Side-chain substitutions in a minibinder against a GIY-YIG nuclease family protein

An arginine on a short helix, within reach of neighbouring binder carboxylates, marked the binding site on this target, a GIY-YIG nuclease family protein from Gammaproteobacteria. More basic residues lay around it, and another helix offered methionine and alanine side chains. The binder was a helical protein of 74 residues.

Target sequence: MEELKVKLERATNEKDRALSMAQLTRSGYVYVISNKGSFGENVYKIGMTRRLEPLDRVRELSGASVPFHFDVHALIPSDDAPSLENRLHTKFASKRVNKVNQRREFFKLTIKEIEEALTEFIDTDFNIVSDITSEQYEESLLLEEELTE

Starting binder sequence: SEARRAALAADLNEIRLDIEEDTDFIAKIMRLLREYGGESPEVREVLEKGLREVKQEKAANIAEYGETLGEYLQ

Co-folded model of the target and the binder:
């Protein structure tokens, strides 16, 4: 009985299980962050993390390597975060600050350009903030359902 | 310039964190393969594809770290 049930579940659920495993290996967050004190206006870092607590990643990016903390403009949950990050990096390739190294970059952009790209690439609602302090952004996250801890 | 050096330093820190995340995720995928890979060919294929992709990402991040470090030290 147990063996037959397992075989039936495997036969009937195999695609659903494969999709669940694919999501486990690719889901995460795309983040849009800035640091006006360190890098000036209209310079954004667009990256991704697979962490369940994406703000921990942003805090680690604000470590001893930069003189000021990063401000968070958007945290976009994605079932395929690496793909979303890659599409944004590809779209903004000509806006990259360091054109010699074409990987994992800061981009000279406006928030409107980023918002337009996100609207093109994702079907779900998202929030992006054009002018924010860390406290104000954290309060915005608390008012929405996508909070970390 | 000071801004360029700061951007390179931030990139080095991010790439290092990405390598750490890739390493942890490779371990997670290998555990999932041990638990589920023998019971379903479709699940095994998805997990093996994910493992290949993260290993490629890690290798690319290691190479990018070396290139970025070289630029930073100039």
């Amino acid at each position: 009985m147990e063996e037959l049930k397992v075989k039936l579940e495997r036969a009937t659920n195999e695609k659903d299980r494969a999709l669940s495993m694919a999501q486990l290996t690719r889901s995460g967050y795309v983040y849009v962050i800035s640091n006006k004190g360190s890098f000036g206006e209209n310079v954004y870092k667009i990256g991704m993390t697979r962490r369940l607590e994406p703000l921990d990643r942003v805090r680690e990016l604000s470590g001893a390597s930069v003189p000021f903390h990063f401000d968070v403009h958007a945290l976009i949950p994605s079932d395929d975060a690496p793909s979303l990050e890659n599409r944004l990096h590809t779209k903004f390739a000509s806006k990259r600050v360091n054109k010699v190294n074409q990987r994992r970059e800061f981009f000279k952009l406006t928030i409107k350009e980023i918002e337009e790209a996100l609207t093109e690439f994702i079907d779900t609602d998202f929030n992006i903030v054009s002018d924010i302090t860390s406290e104000q952004y954290e309060e915005s996250l608390l008012l929405e359902e996508e909070l970390t801890e | 310039s000071e801004a360029r050096r700061a951007a390179l330093a931030a990139d080095l820190n991010e790439i290092r964190l990405d390598i750490e995340e890739d390493t942890d995720f490779i371990a997670k995928i290998m555990r999932l393969l041990r638990e589920y890979g023998g019971e379903s060919p479709e699940v095994r294929e998805v997990l093996e594809k994910g493992l290949r992709e993260v290993k490629q990402e890690k290798a690319a991040n290691i190479a990018e770290y070396g290139e970025t470090l070289g630029e930073y030290l100039q």

Every structure and binding outcome here came from computation, not measurement.

1. Binder Glu14, in the first helix, formed salt bridges with target Lys45 and Arg104 and touched Leu61. The substitution E14D improved predicted binding and became the running best. Aspartate kept target Lys45 and Leu61 but paired with Arg57 in place of Arg104, adding a backbone hydrogen bond to Arg57. The shorter acid probably fitted this basic cluster better, despite lying near target Glu105.

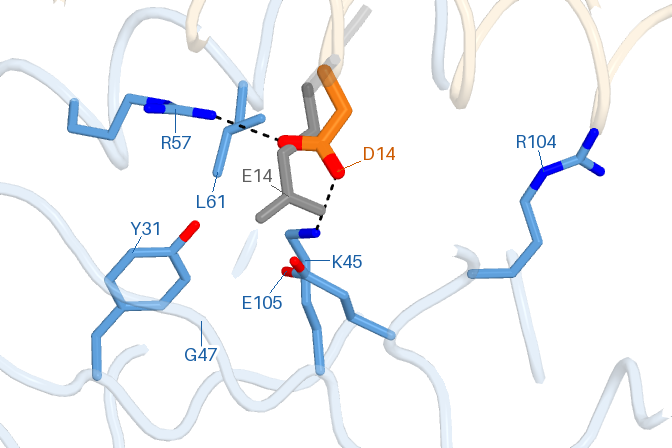
E14D beside target Lys45, Arg57, Leu61 and Arg104, with the old side chain gray, the new one orange and target residues blue. In every panel, a dashed line is a polar contact in that particular model; a bond that most other predictions lack is treated as absent in the text.

2. Binder Leu32, further along the first helix, rested against target Met21. The modelled interaction was essentially unaffected by L32V, so leucine stayed. Valine still reached the methionine, apparently well enough, although binder Tyr36 lost contact with it.

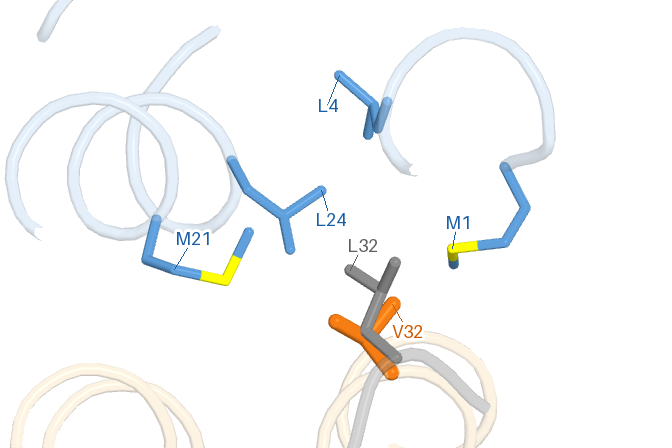
L32V with target Met21 and Leu24.

3. Binder Tyr36, late in the first helix, also lay against target Met21. When Y36H was tried, computed binding rose, and the substitution was kept. Histidine preserved that contact and added a hydrogen bond to target Arg17, suggesting that a smaller polar side chain suited this spot.

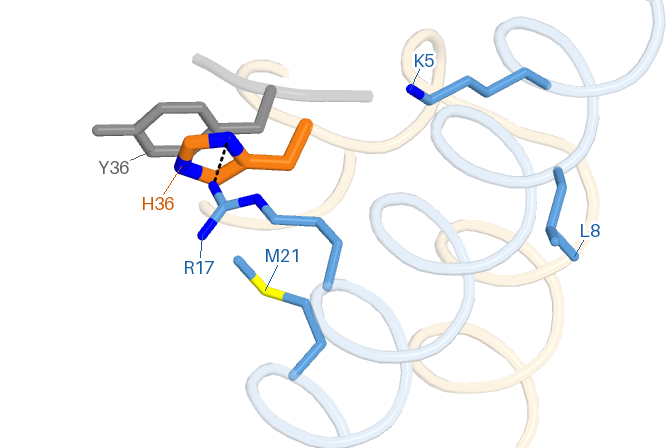
Y36H with target Arg17 and Met21.

4. Binder Phe25, midway along the first helix, contacted target Thr25 and Arg50. Swapping in F25K left an equally good predicted binder, and the running best stood. Lysine hydrogen-bonded to the backbone of target Leu24 but put positive charge beside Arg50, effects that may have cancelled.

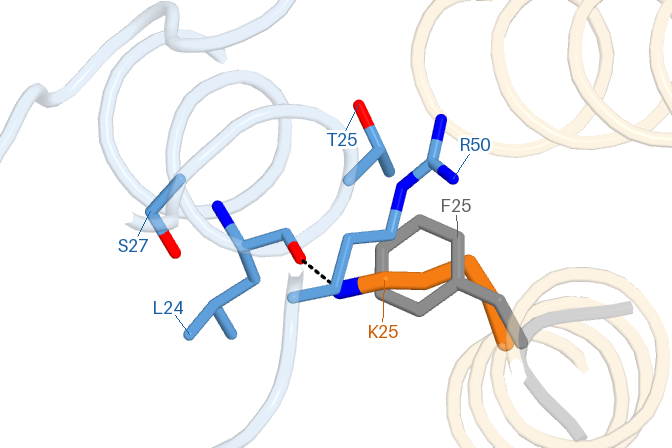
F25K with target Leu24, Thr25 and Arg50.

5. Binder Ala63, in the second helix, had no consistent target contact. The prediction for A63Y was that binding would be much the same, and alanine remained. The larger ring found no lasting partner either.

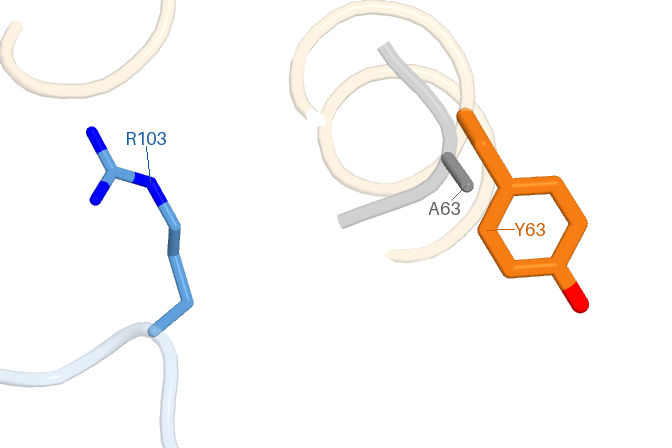
A63Y with target Arg103.

6. Binder Glu39, at the end of the first helix, formed a salt bridge with target Arg17. The substitution E39Q brought no real change in predicted binding and was set aside. Glutamine only grazed the arginine, so the bridge seemed to contribute little.

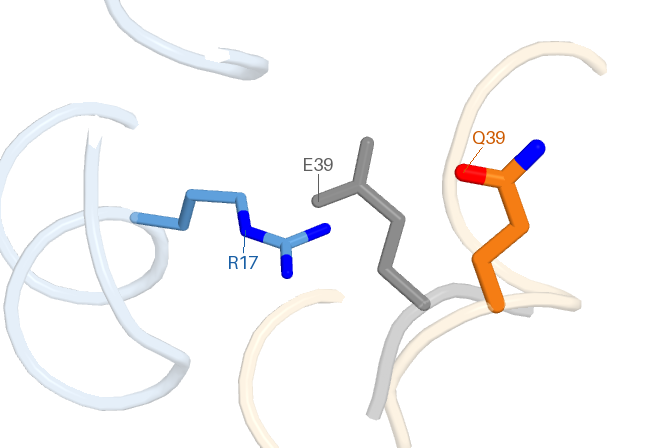
E39Q with target Arg17.

7. Binder His36 hydrogen-bonded to target Arg17 and touched Met21. With H36L, the modelled interaction suffered, and histidine was retained. Leucine, whose side chain cannot form hydrogen bonds, scarcely reached the arginine and lost the methionine. A purely nonpolar group was probably a poor neighbour for the charged arginine.

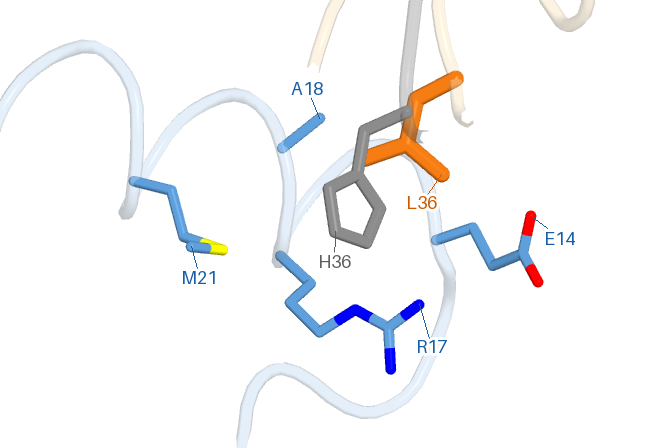
H36L with target Arg17, Ala18 and Met21.

8. Binder Ala63 still lacked a regular partner on the target. When A63E was tried, computed binding held steady, and the running best stood. Glutamate formed no persistent contact, even with target Arg103 in the vicinity, suggesting that this position lay outside the working interface.

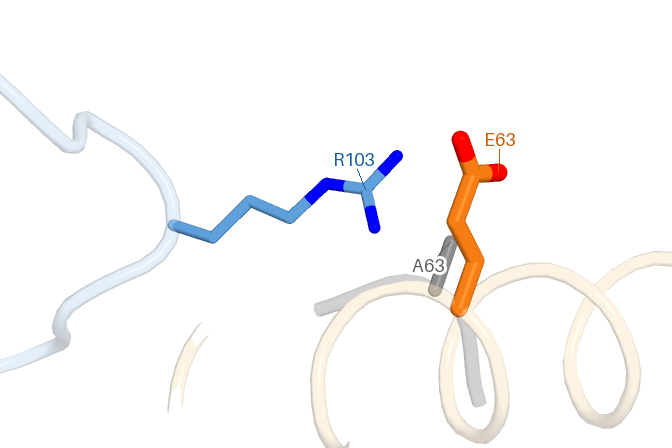
A63E with target Arg103.

9. Binder Leu47, in the second helix, sat against target Met21. Swapping in L47W gave a weaker predicted binder, which was discarded. Tryptophan still touched the methionine, but binder His36 lost its contacts with target Arg17 and Met21. The bulky indole probably crowded that neighbour out of position.

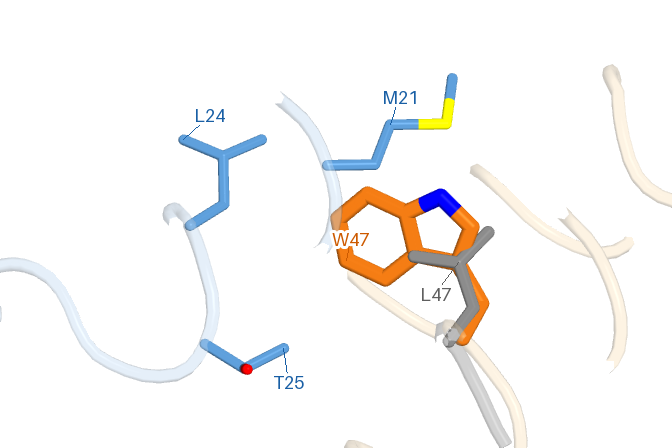
L47W with target Met21, Leu24 and Thr25.

10. This step returned to binder His36, which contacted target Arg17 and Met21. H36Q was predicted to leave binding about where it was, so histidine stayed. Glutamine only brushed those residues, implying that the hydrogen bond was dispensable. With tyrosine and leucine both poorer, modest size and polarity seemed the shared advantage, although new contacts elsewhere may have compensated.

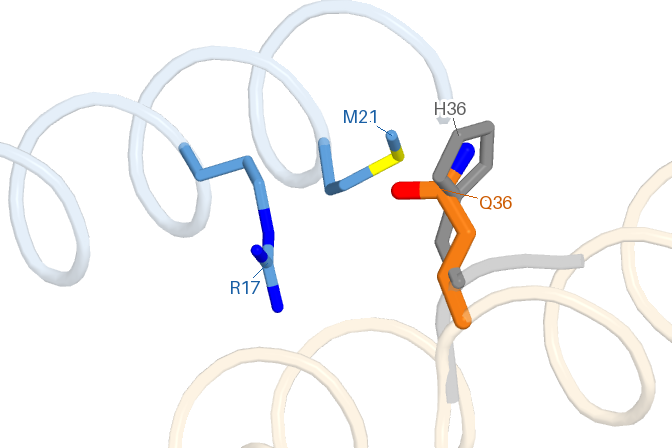
H36Q with target Arg17 and Met21.

11. Binder Glu21, in the first helix, formed salt bridges with target Arg51 and Arg57 and hydrogen bonds with Thr49 and the Arg50 backbone. The substitution E21N caused a large decline in predicted binding and was rejected. Shorter and uncharged, asparagine made only glancing contact with target Arg51 and Arg57. Binder Asp11, Asn13 and Leu17 also lost contacts, suggesting that the glutamate anchored this whole stretch of helix.

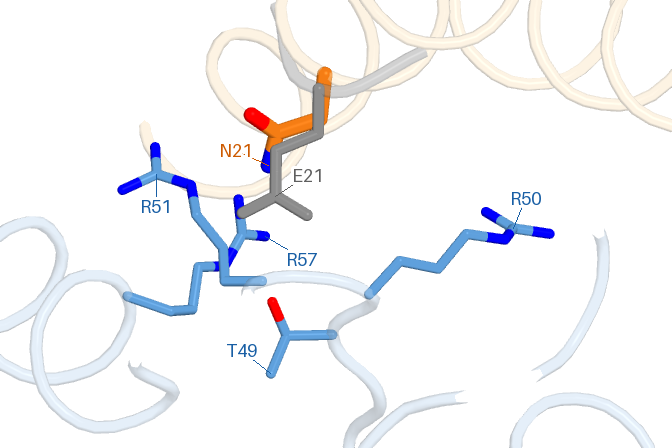
E21N with target Thr49, Arg50, Arg51 and Arg57.

12. In the running best, binder Leu32 now leaned on target Leu24. The modelled interaction was unaffected by L32I, which was not kept. Isoleucine skimmed target Met21 instead. Together with the valine result, this suggested a position tolerant of different aliphatic shapes.

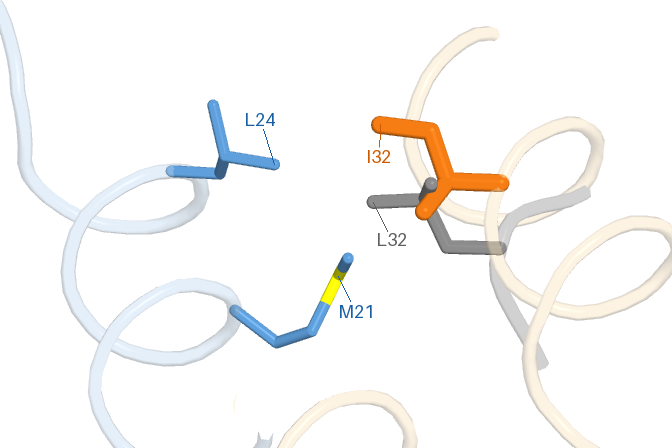
L32I with target Met21 and Leu24.

13. Binder Ala6, early in the first helix, lightly touched target Phe39 and Ser65. When A6S was tried, computed binding held level, and alanine remained. Serine made only faint contact with target Ser65, probably too peripheral for its hydroxyl to matter.

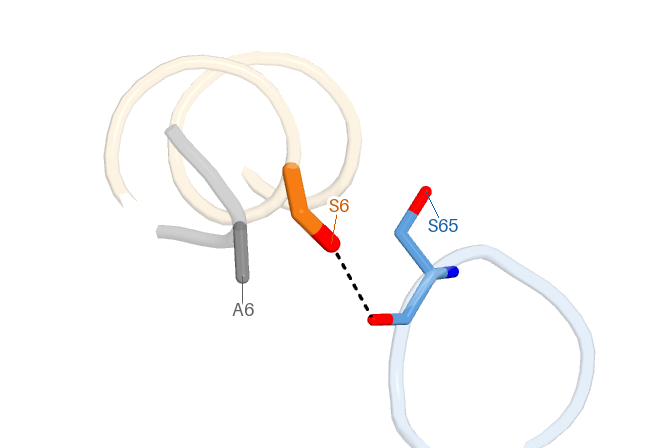
A6S with target Ser65, the old binder laid onto the new pose.

14. Binder Glu71, late in the second helix, formed a salt bridge with target Arg104. Swapping in E71K produced a stronger predicted binder and a new running best. Lysine itself merely grazed target Val100. However, target Arg104 exchanged its bridge to binder Asp11 for bridges to Asp14 and Asp18, and settled against binder Ile15. Removing a competing acid may have freed the arginine to take a better position.

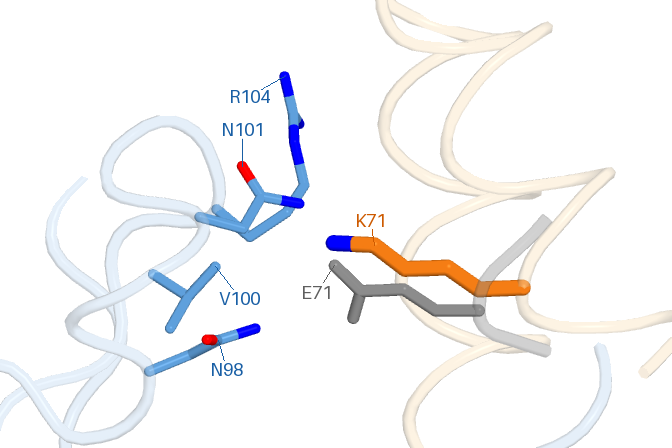
E71K with target Val100 and Arg104.

15. Binder Ile15, in the first helix, now supported target Arg104. The prediction for I15Q was that binding would be compromised, so isoleucine stayed. Glutamine hardly touched the arginine, which also lost its bridge to binder Asp14. The nonpolar side chain had probably held the arginine in place for charge pairing.

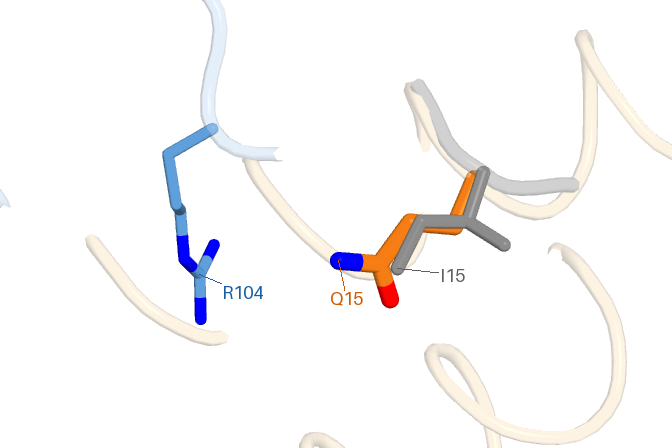
I15Q with target Arg104.

16. Binder Leu17, in the first helix, nestled among target Arg57, Glu60 and Leu61. The substitution L17H brought a steep decline in predicted binding and was rejected. Histidine gained a hydrogen bond to target Glu60 but lost Leu61, and the bridge between binder Glu21 and target Arg57 disappeared. The polar ring apparently disturbed both the nonpolar fit and the adjoining charge network.

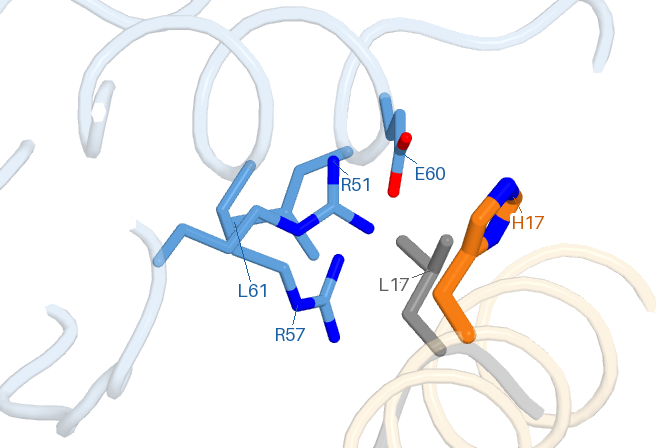
L17H with target Arg57, Glu60 and Leu61.

17. Binder Glu42, early in the second helix, had only marginal contact with target Glu14 and Ala18. With E42L, the modelled interaction benefited, and the substitution was carried forward. Leucine lay against target Ala18, while binder Ile29 regained contact with target Thr25. The gain plausibly came from adding nonpolar surface and removing an acid near the target's glutamate.

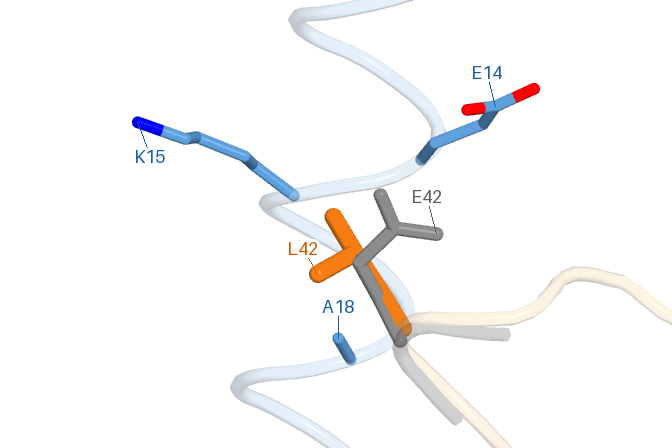
E42L with target Glu14, Lys15 and Ala18.

18. Binder Phe25 touched target Thr25 and Arg50, while binder Val46, in the second helix, touched target Ala18, Met21 and Ala22. When F25A/V46A was tried, computed binding rose, and both substitutions were kept. Binder Ala25 only brushed target Arg50, binder Ala46 retained target Ala18 and Ala22, and binder Lys28 gained a hydrogen bond to the backbone of target Leu24. Smaller side chains may have let the helices sit closer, but neither substitution was tested alone, so neither could take the credit.

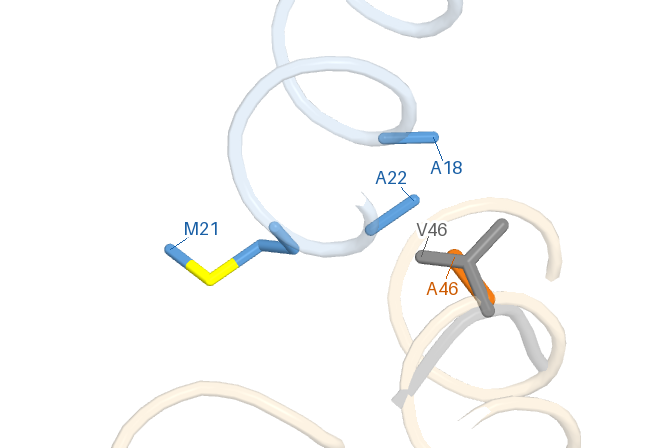
V46A with target Ala18, Met21 and Ala22.

The best design overall carried E14D/F25A/Y36H/E42L/V46A/E71K. Its predicted binding was far better than that of the start, and its interface was modelled with confidence.

Final binder sequence: SEARRAALAADLNDIRLDIEEDTDAIAKIMRLLREHGGESPLVREALEKGLREVKQEKAANIAEYGETLGKYLQ

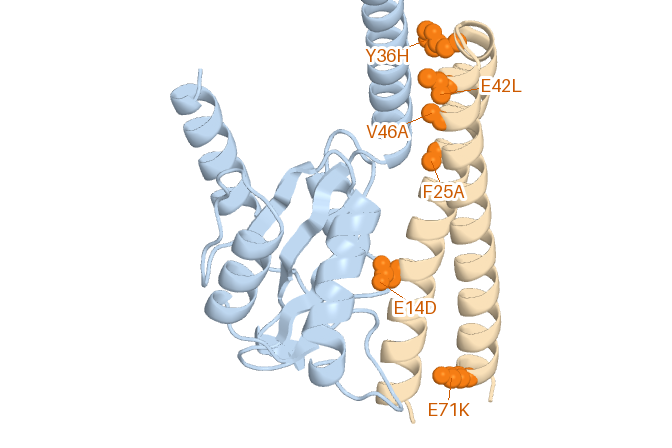
The final complex, with the target pale blue, the binder pale orange and side chains that differ from the start as orange spheres.

Against this target, the predictions favored an acidic first helix braced by nonpolar side chains. Binder Glu21, facing target Arg51 and Arg57, and binder Leu17 beside it were the costliest residues to replace. Aspartate was preferred to glutamate at binder position 14, and Ile15 helped it and Asp18 engage target Arg104, with lysine preferred to a competing acid at binder position 71. Along the target helix bearing Arg17, Ala18 and Met21, the predictions favored histidine or glutamine at binder position 36, leucine at 42 and 47, and alanines at 25 and 46 taken together. They disfavored a short neutral residue at 21, polar replacements at 15 and 17, leucine at 36 and a bulky ring at 47, while positions 6, 32, 39 and 63 were indifferent to the substitutions tried.